Substitutions in an antibody Fv against a ClpX-type ZB domain

The target was a ClpX-type ZB domain-containing protein from Planctomycetota, possibly a single domain of it.

Target sequence: MMHRSGIDDNNVQPEDILCDFCGNTAWANDVPCVEGHQGSIICGNCLSVAYCELVLAKEGEPTEEKCRMCLENREEPVWNGAIEPIASICRRCTKQSSAVLNKSKQWDWSKPTA

Starting Fv, numbered sequentially along each chain: VH: QVQLQESGPGLVAPSQSLSITCTVSGFSLTSYSDNWVRQPPGKGLEWLGMIDYDGDTSYNSALKSRLSISKDNSKSQVFLKMNSLHTDDTARYYCAREYKRRLAYWGQGTTVTVSS VL: DIVLTQSPASLSASVGETVTITCRASGNAYLLVAWYQQKQGKSPQLLVYYAFFLGDGVPSRFSGSGSGTQYSLKINSLQPDDFGSYYCQHGSKDTLTFGGGTKLEIK

Backbone model:
Amino acid sequence: MMHRSGIDDNNVQPEDILCDFCGNTAWANDVPCVEGHQGSIICGNCLSVAYCELVLAKEGEPTEEKCRMCLENREEPVWNGAIEPIASICRRCTKQSSAVLNKSKQWDWSKPTA
Amino acid sequence: QVQLQESGPGLVAPSQSLSITCTVSGFSLTSYSDNWVRQPPGKGLEWLGMIDYDGDTSYNSALKSRLSISKDNSKSQVFLKMNSLHTDDTARYYCAREYKRRLAYWGQGTTVTVSS
Amino acid sequence: DIVLTQSPASLSASVGETVTITCRASGNAYLLVAWYQQKQGKSPQLLVYYAFFLGDGVPSRFSGSGSGTQYSLKINSLQPDDFGSYYCQHGSKDTLTFGGGTKLEIK
């Protein structure tokens, strides 16, 4: 789980929780988000881009890193986030997170279409 | 930090060839492509072509027959050659490095005038 | 090949106003849209990539949005330094194209 710099680790507020892939504030600003393993977070904008590249365009990059969301390496292309340290998301987690967020009643987020 | 600098001939006669060199400095650890973009006076940006990390090229389809892009990794240089120049090829020529789906680094450009 | 149609071609606005520039793609751009600012006599500078993300050092008063074939750049609270030309760009792994540009002038 990524936190803002300079916070007290014993007093983490929702606004201190960031998207692992772009570093923007996640929960506190009513930003569409999905949580994965070990408190990992992908925001709706990052998920839209990952879906377009991995699922619709069938592209992506090779990696030796584990998927941030499921902690597995499937030897398949991934989408890499915009900031250091770079977080990777696999195609399976991209599809699963998109399904979760697309069904959510909390946000007006839609899965990208062809 | 990546920096790019274009060097070209300035003035060239019609029907001749244009050669421009882009010298790249700074360190990059990730995959990238180097792109050529031109801008005629008072007009918009026009992509010409690119060469990727592995040396594969692609070109603007309208100009492809006149363009050649190559590089010399030992000198950190990228080359643009354009044949059969017309006065319409008068423009400022830029090199730019694409990094993670964006042209993040641009040279200052070099002006080429095609005139008799 | 994707063709990008930018509108408006030119725009006059006052400091403090909010403006929106649009970019229409001839086919689905899959969020692979970037925006560039070019001030008179200078090289283009990245503002937005992947339709949504700000480039390094870009003020938060700039924002990008869109999906499918329709994309927009919004500039809140225009500053004197924001006047210049703006270009959208689409790129696949082996092809790039630019919109025709929008000239933003002070009213």

All structures and binding effects described here were predicted by computation, and none was measured.

1. Light-chain Y30L improved predicted binding and became the running best. Leucine in this CDR-L1 position lay against target C52 and L56, as tyrosine had, while light-chain F53 gained contact with target V49. A smaller aliphatic side chain may have fitted this nonpolar helix surface more comfortably.

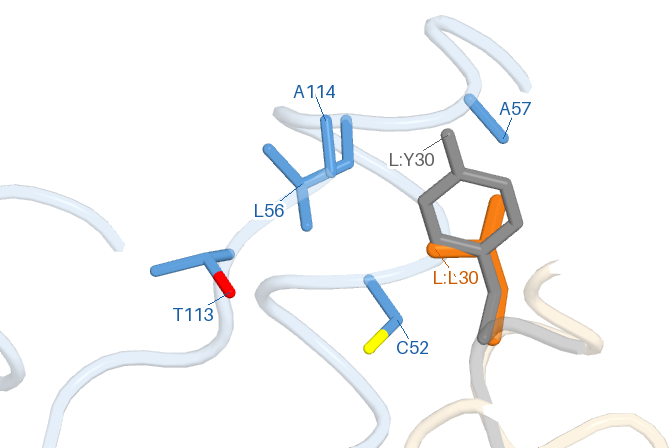
Light-chain Y30L near target C52 and L56, with the old side chain gray, the new one orange and target residues blue. Each close-up shows one of several predicted models, with close polar atoms joined by dashes; the text goes by what most predictions agree on, which may be fewer bonds.

2. Heavy-chain R101G with light-chain Y50H sharply decreased predicted affinity. Glycine removed the CDR-H3 salt bridge to target E59. Histidine in CDR-L2 still touched target V49 but lost the tyrosine's contact with W79 and hydrogen bond to E53. Either change could have mattered, as each left a target glutamate short of a partner.

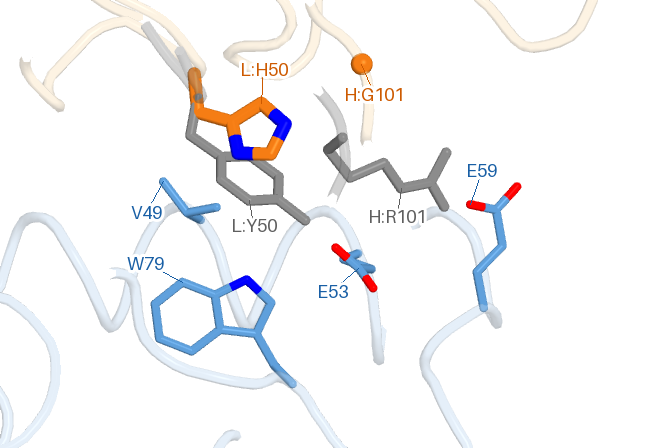
Heavy-chain R101G and light-chain Y50H with target V49, E53, E59 and W79.

3. Light-chain L30F and F52H gave a large predicted loss. F30 kept the contacts with target C52 and L56, but the more polar H52 in CDR-L2 no longer held N45 or V49. Light-chain F53 also left target V49 and W79. A new contact between heavy-chain K100 and target I86 apparently did not make up for this weakened packing.

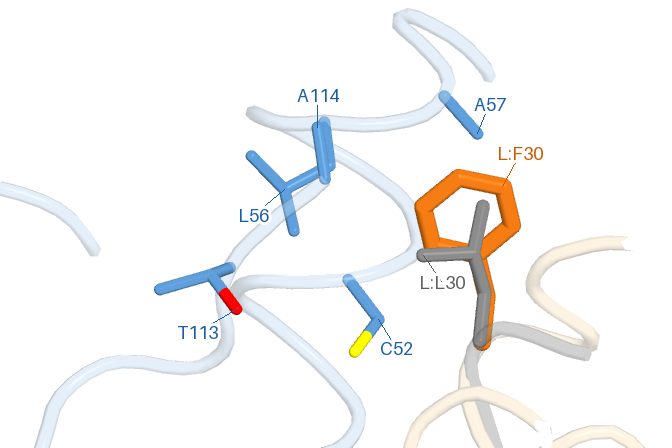
Light-chain L30F beside target C52 and L56.

4. With light-chain L30A and L31I, predicted binding was greatly reduced. The two leucines had covered target S48, V49, C52 and L56. Shortening one and moving the branch point of the other may have spoiled that fit, but the variant could not be placed reliably, so its contacts were unknown.

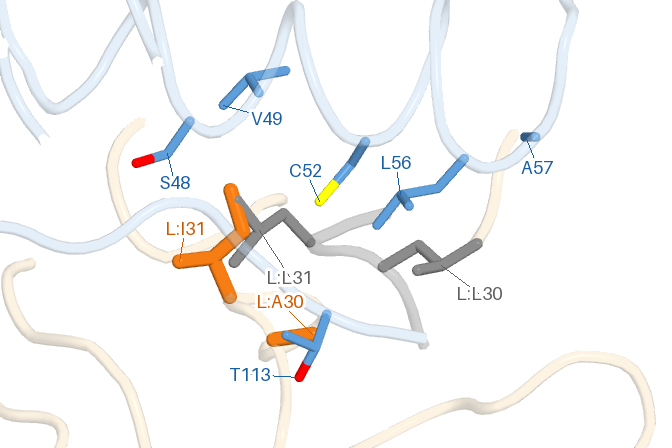
Light-chain L30A and L31I with target S48, V49, C52 and L56.

5. Light-chain L31S plus F52L lowered predicted affinity steeply. Here too, the modelled binding arrangement was uncertain. Both original residues had rested on target V49, so a small polar serine and the removal of an aromatic ring plausibly left too little to cover it.

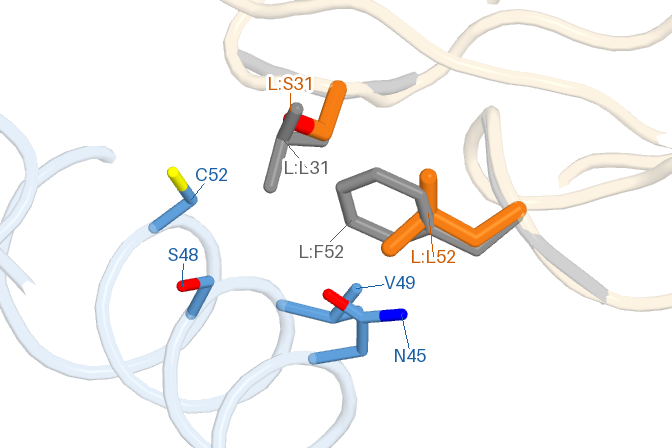
Light-chain L31S and F52L, laid onto the earlier design's pose, with target N45, S48, V49 and C52.

6. Heavy-chain K100D and light-chain N28P produced a large predicted loss. K100 in CDR-H3 had formed a salt bridge with target E61, whereas aspartate, sharing the glutamate's charge, found no stable partner. Proline in CDR-L1 exchanged a hydrogen bond to the target T113 backbone for contact with A114.

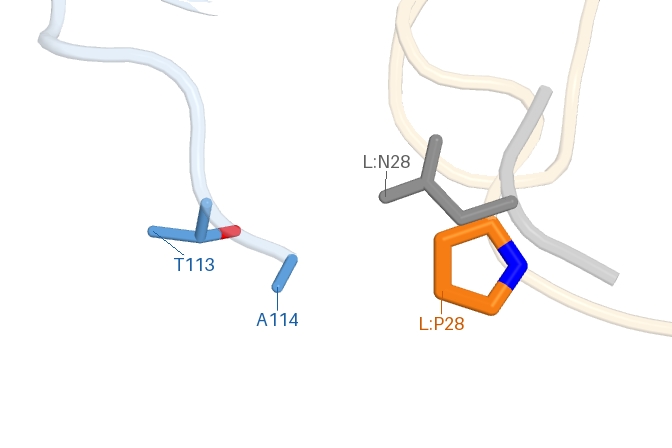
Light-chain N28P beside target T113 and A114.

7. Light-chain N28V alone probably reduced predicted binding. Like proline, valine touched target A114 but could not form a side-chain hydrogen bond to the T113 backbone. This tentatively suggested that the polar link was worth more than a small nonpolar contact.

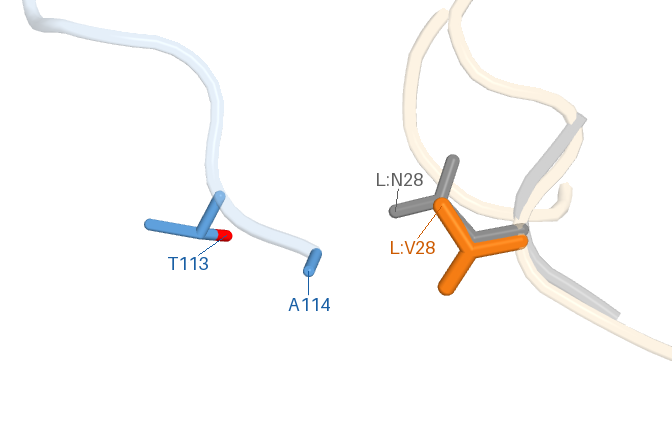
Light-chain N28V beside target T113 and A114.

8. Heavy-chain K100R with light-chain Y49W increased predicted affinity, and both entered the running best. Arginine kept the salt bridge to target E61, lay against N80 and hydrogen-bonded to the N80 and G81 backbone, as its several donor groups allowed. Tryptophan, in the framework, settled onto target A82, which tyrosine had only grazed. Either or both could have supplied the gain.

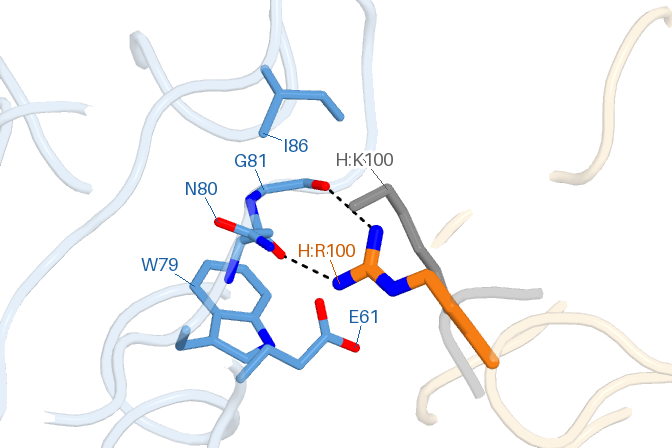
Heavy-chain K100R with target E61, N80 and G81.

9. Predicted binding fell markedly with heavy-chain R100M and light-chain F53Y. Methionine, uncharged and lacking side-chain donors, lost the salt bridge and backbone hydrogen bonds and only brushed target N80. Y53 in CDR-L2 retained target C46, V49 and A82 but lost C22 and W79, perhaps because its hydroxyl fitted poorly. Light-chain Y50 also parted from target W79.

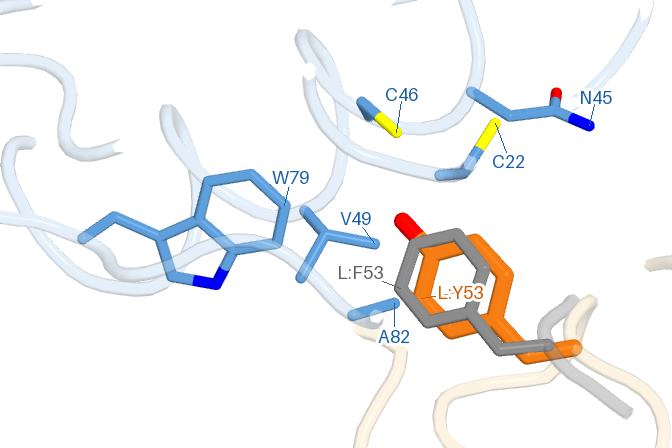
Light-chain F53Y among target C22, C46, V49, W79 and A82.

10. Light-chain Y50N and F52S greatly decreased predicted affinity. N50 kept target V49 but lost W79 and the hydrogen bond to E53. S52 hydrogen-bonded to target N45 in place of packing against N45 and V49. Neither that bond nor added contact between heavy-chain R100 and target E61 appeared to compensate for two missing rings.

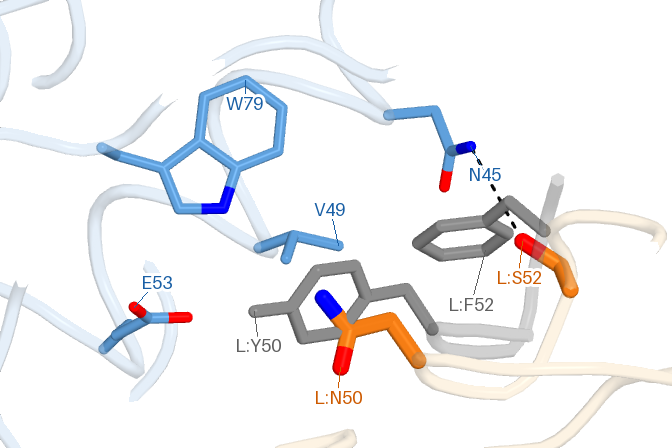
Light-chain Y50N and F52S with target N45, V49, E53 and W79.

11. Light-chain L30Y and L31R brought a large predicted loss. The restored tyrosine touched target L56 and A114 but not C52, while arginine kept only C52 of the leucine's three partners. Light-chain N28 lost its hydrogen bond, and F52 and F53 lost target V49 and C22, respectively. Bulk and charge on this largely nonpolar surface may have displaced both loops.

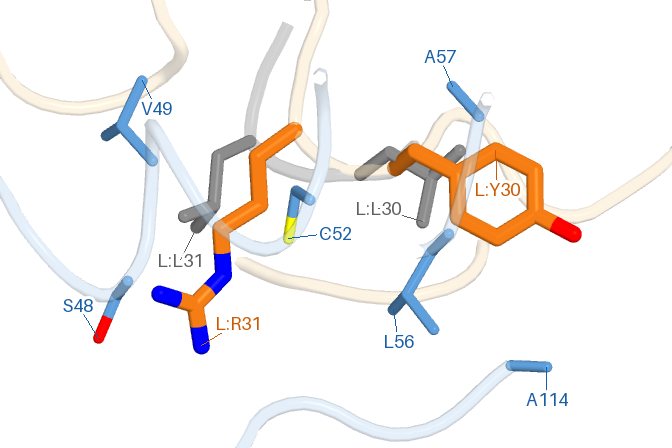
Light-chain L30Y and L31R with target S48, V49, C52, L56 and A114.

12. Heavy-chain R100Q with the light-chain reversion W49Y reduced predicted binding. Neutral glutamine still touched target E61 and N80 and bonded to the N80 backbone, but lost the salt bridge and the G81 bond. Y49 scarcely reached target A82, and light-chain F53 lost C22 and V49. New contacts from light-chain K93 to target E59, including a backbone hydrogen bond, seemed insufficient in exchange.

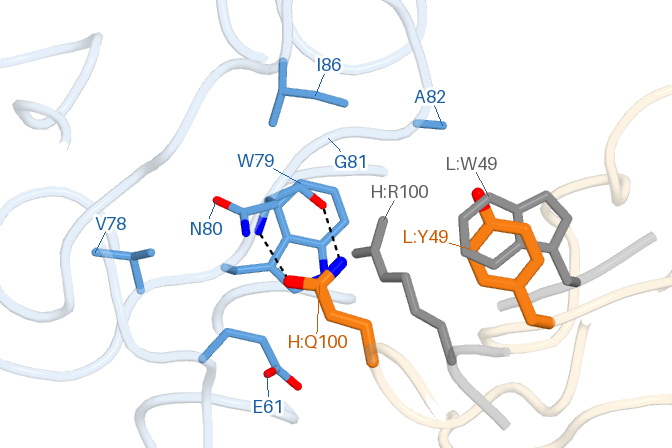
Heavy-chain R100Q and light-chain W49Y with target E61, N80, G81 and A82.

13. Heavy-chain R100N, again with light-chain W49Y, caused a large drop in predicted affinity. Asparagine only skimmed target E61 and N80, forming no hydrogen bonds. Y49 did rest on target A82, although light-chain F53 lost V49. This variant differed from the previous one only at heavy-chain position 100, so the deeper loss probably reflected asparagine's shorter reach.

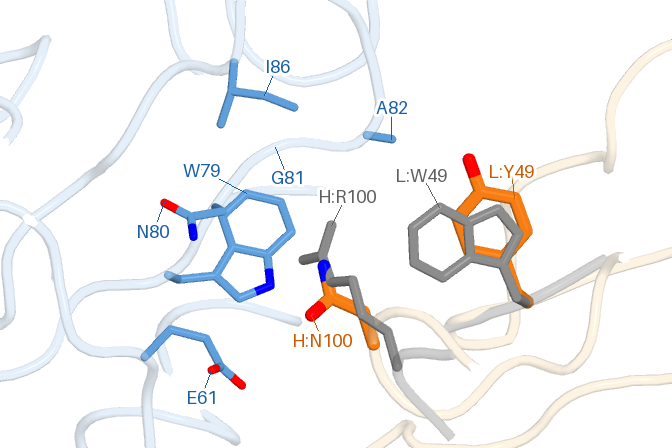
Heavy-chain R100N and light-chain W49Y with target E61, N80, G81 and A82.

14. Heavy-chain T30K and light-chain L32R gave a predicted gain, and both joined the running best. L32 in CDR-L1 had made no lasting contact, but arginine formed salt bridges with target E53 and E59. Light-chain Y50 now packed against target E53 instead of hydrogen-bonding to it, and left W79. Neither residue at heavy-chain position 30, in CDR-H1, engaged the target. The salt bridges were thus the likelier cause, though neither substitution was tested alone.

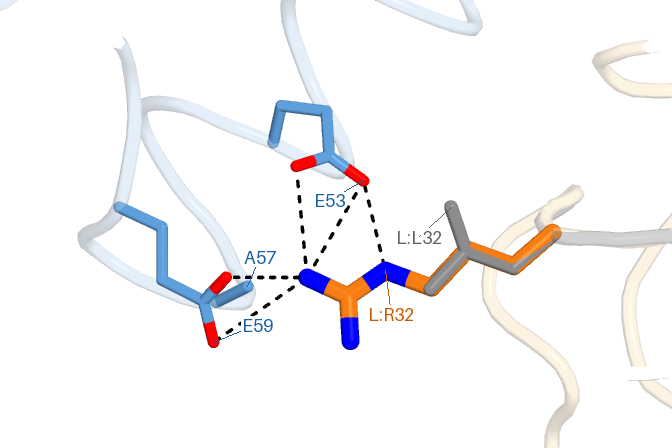
Light-chain L32R with target E53 and E59.

15. With light-chain F52T and F53V, predicted affinity decreased sharply. F52 had covered target N45 and V49, and F53 had spanned C22, C46, V49, W79 and A82. Threonine just reached N45 and valine just reached A82, suggesting that these short side chains left the patch mostly uncovered.

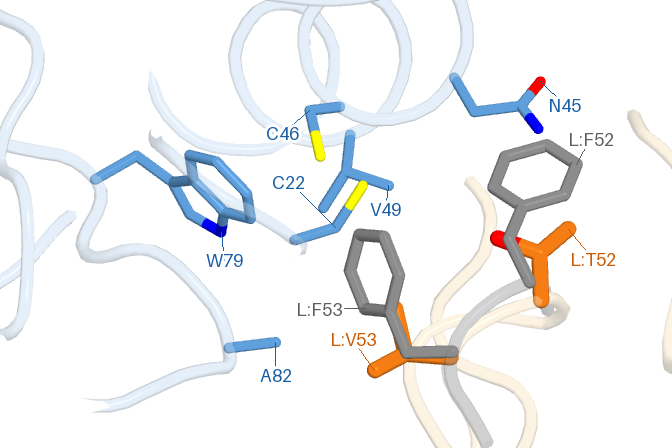
Light-chain F52T and F53V with target C22, N45, C46, V49, W79 and A82.

16. Light-chain L31F with F53V strongly reduced predicted binding. F31 preserved the contacts with target S48, V49 and C52 and added P112, while light-chain F52 gained C46. V53, however, retained only target A82. The missing ring at position 53 was the more evident explanation, although a cost from F31 could not be excluded.

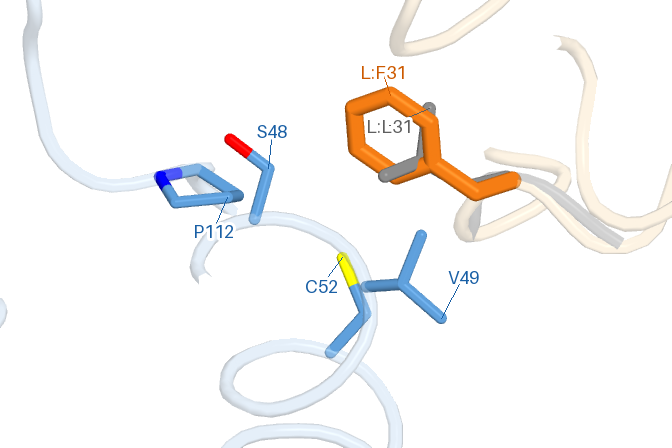
Light-chain L31F with target S48, V49, C52 and P112.

The best design overall was variant 14, carrying heavy-chain T30K and K100R and light-chain Y30L, L32R and Y49W. Its interface was modelled with confidence, and its predicted binding was greatly improved over the start.

Final Fv: VH: QVQLQESGPGLVAPSQSLSITCTVSGFSLKSYSDNWVRQPPGKGLEWLGMIDYDGDTSYNSALKSRLSISKDNSKSQVFLKMNSLHTDDTARYYCAREYRRRLAYWGQGTTVTVSS VL: DIVLTQSPASLSASVGETVTITCRASGNALLRVAWYQQKQGKSPQLLVWYAFFLGDGVPSRFSGSGSGTQYSLKINSLQPDDFGSYYCQHGSKDTLTFGGGTKLEIK

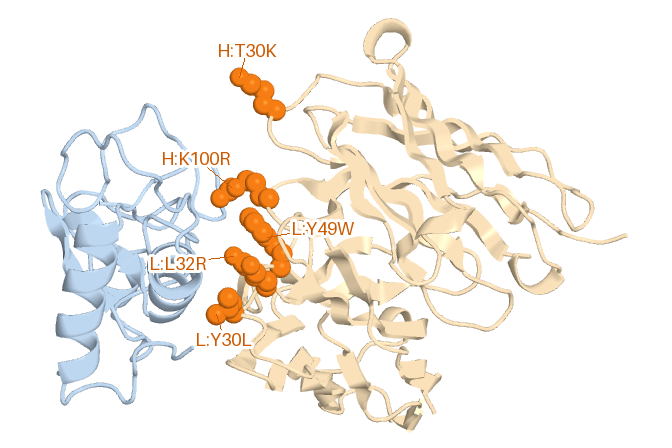
The final complex, with the target pale blue, the Fv pale orange and side chains that differ from the start as orange spheres.

The predictions favored a nonpolar light-chain core over the target helix. L30 and L31 covered target S48, V49, C52 and L56, while aromatic Y50, F52 and F53 converged on V49. Light-chain F53 also reached target C22, C46, W79 and A82, and W49 added packing on A82.

Around this core, the predictions favored long, positively charged side chains and hydrogen bonds to the target backbone. Heavy-chain R101 and light-chain R32 paired with target E53 and E59. Heavy-chain R100 bonded to the backbone of target N80 and G81, although its E61 salt bridge was absent from the final model. Light-chain N28 bonded to the backbone of target T113.

The changes to avoid were smaller or more polar replacements for the CDR-L2 aromatics, departures from leucine at light-chain positions 30 and 31, loss of positive charge at heavy-chain positions 100 and 101, and probably a nonpolar residue at light-chain position 28. Most were tested in pairs, so their individual predicted costs remained uncertain.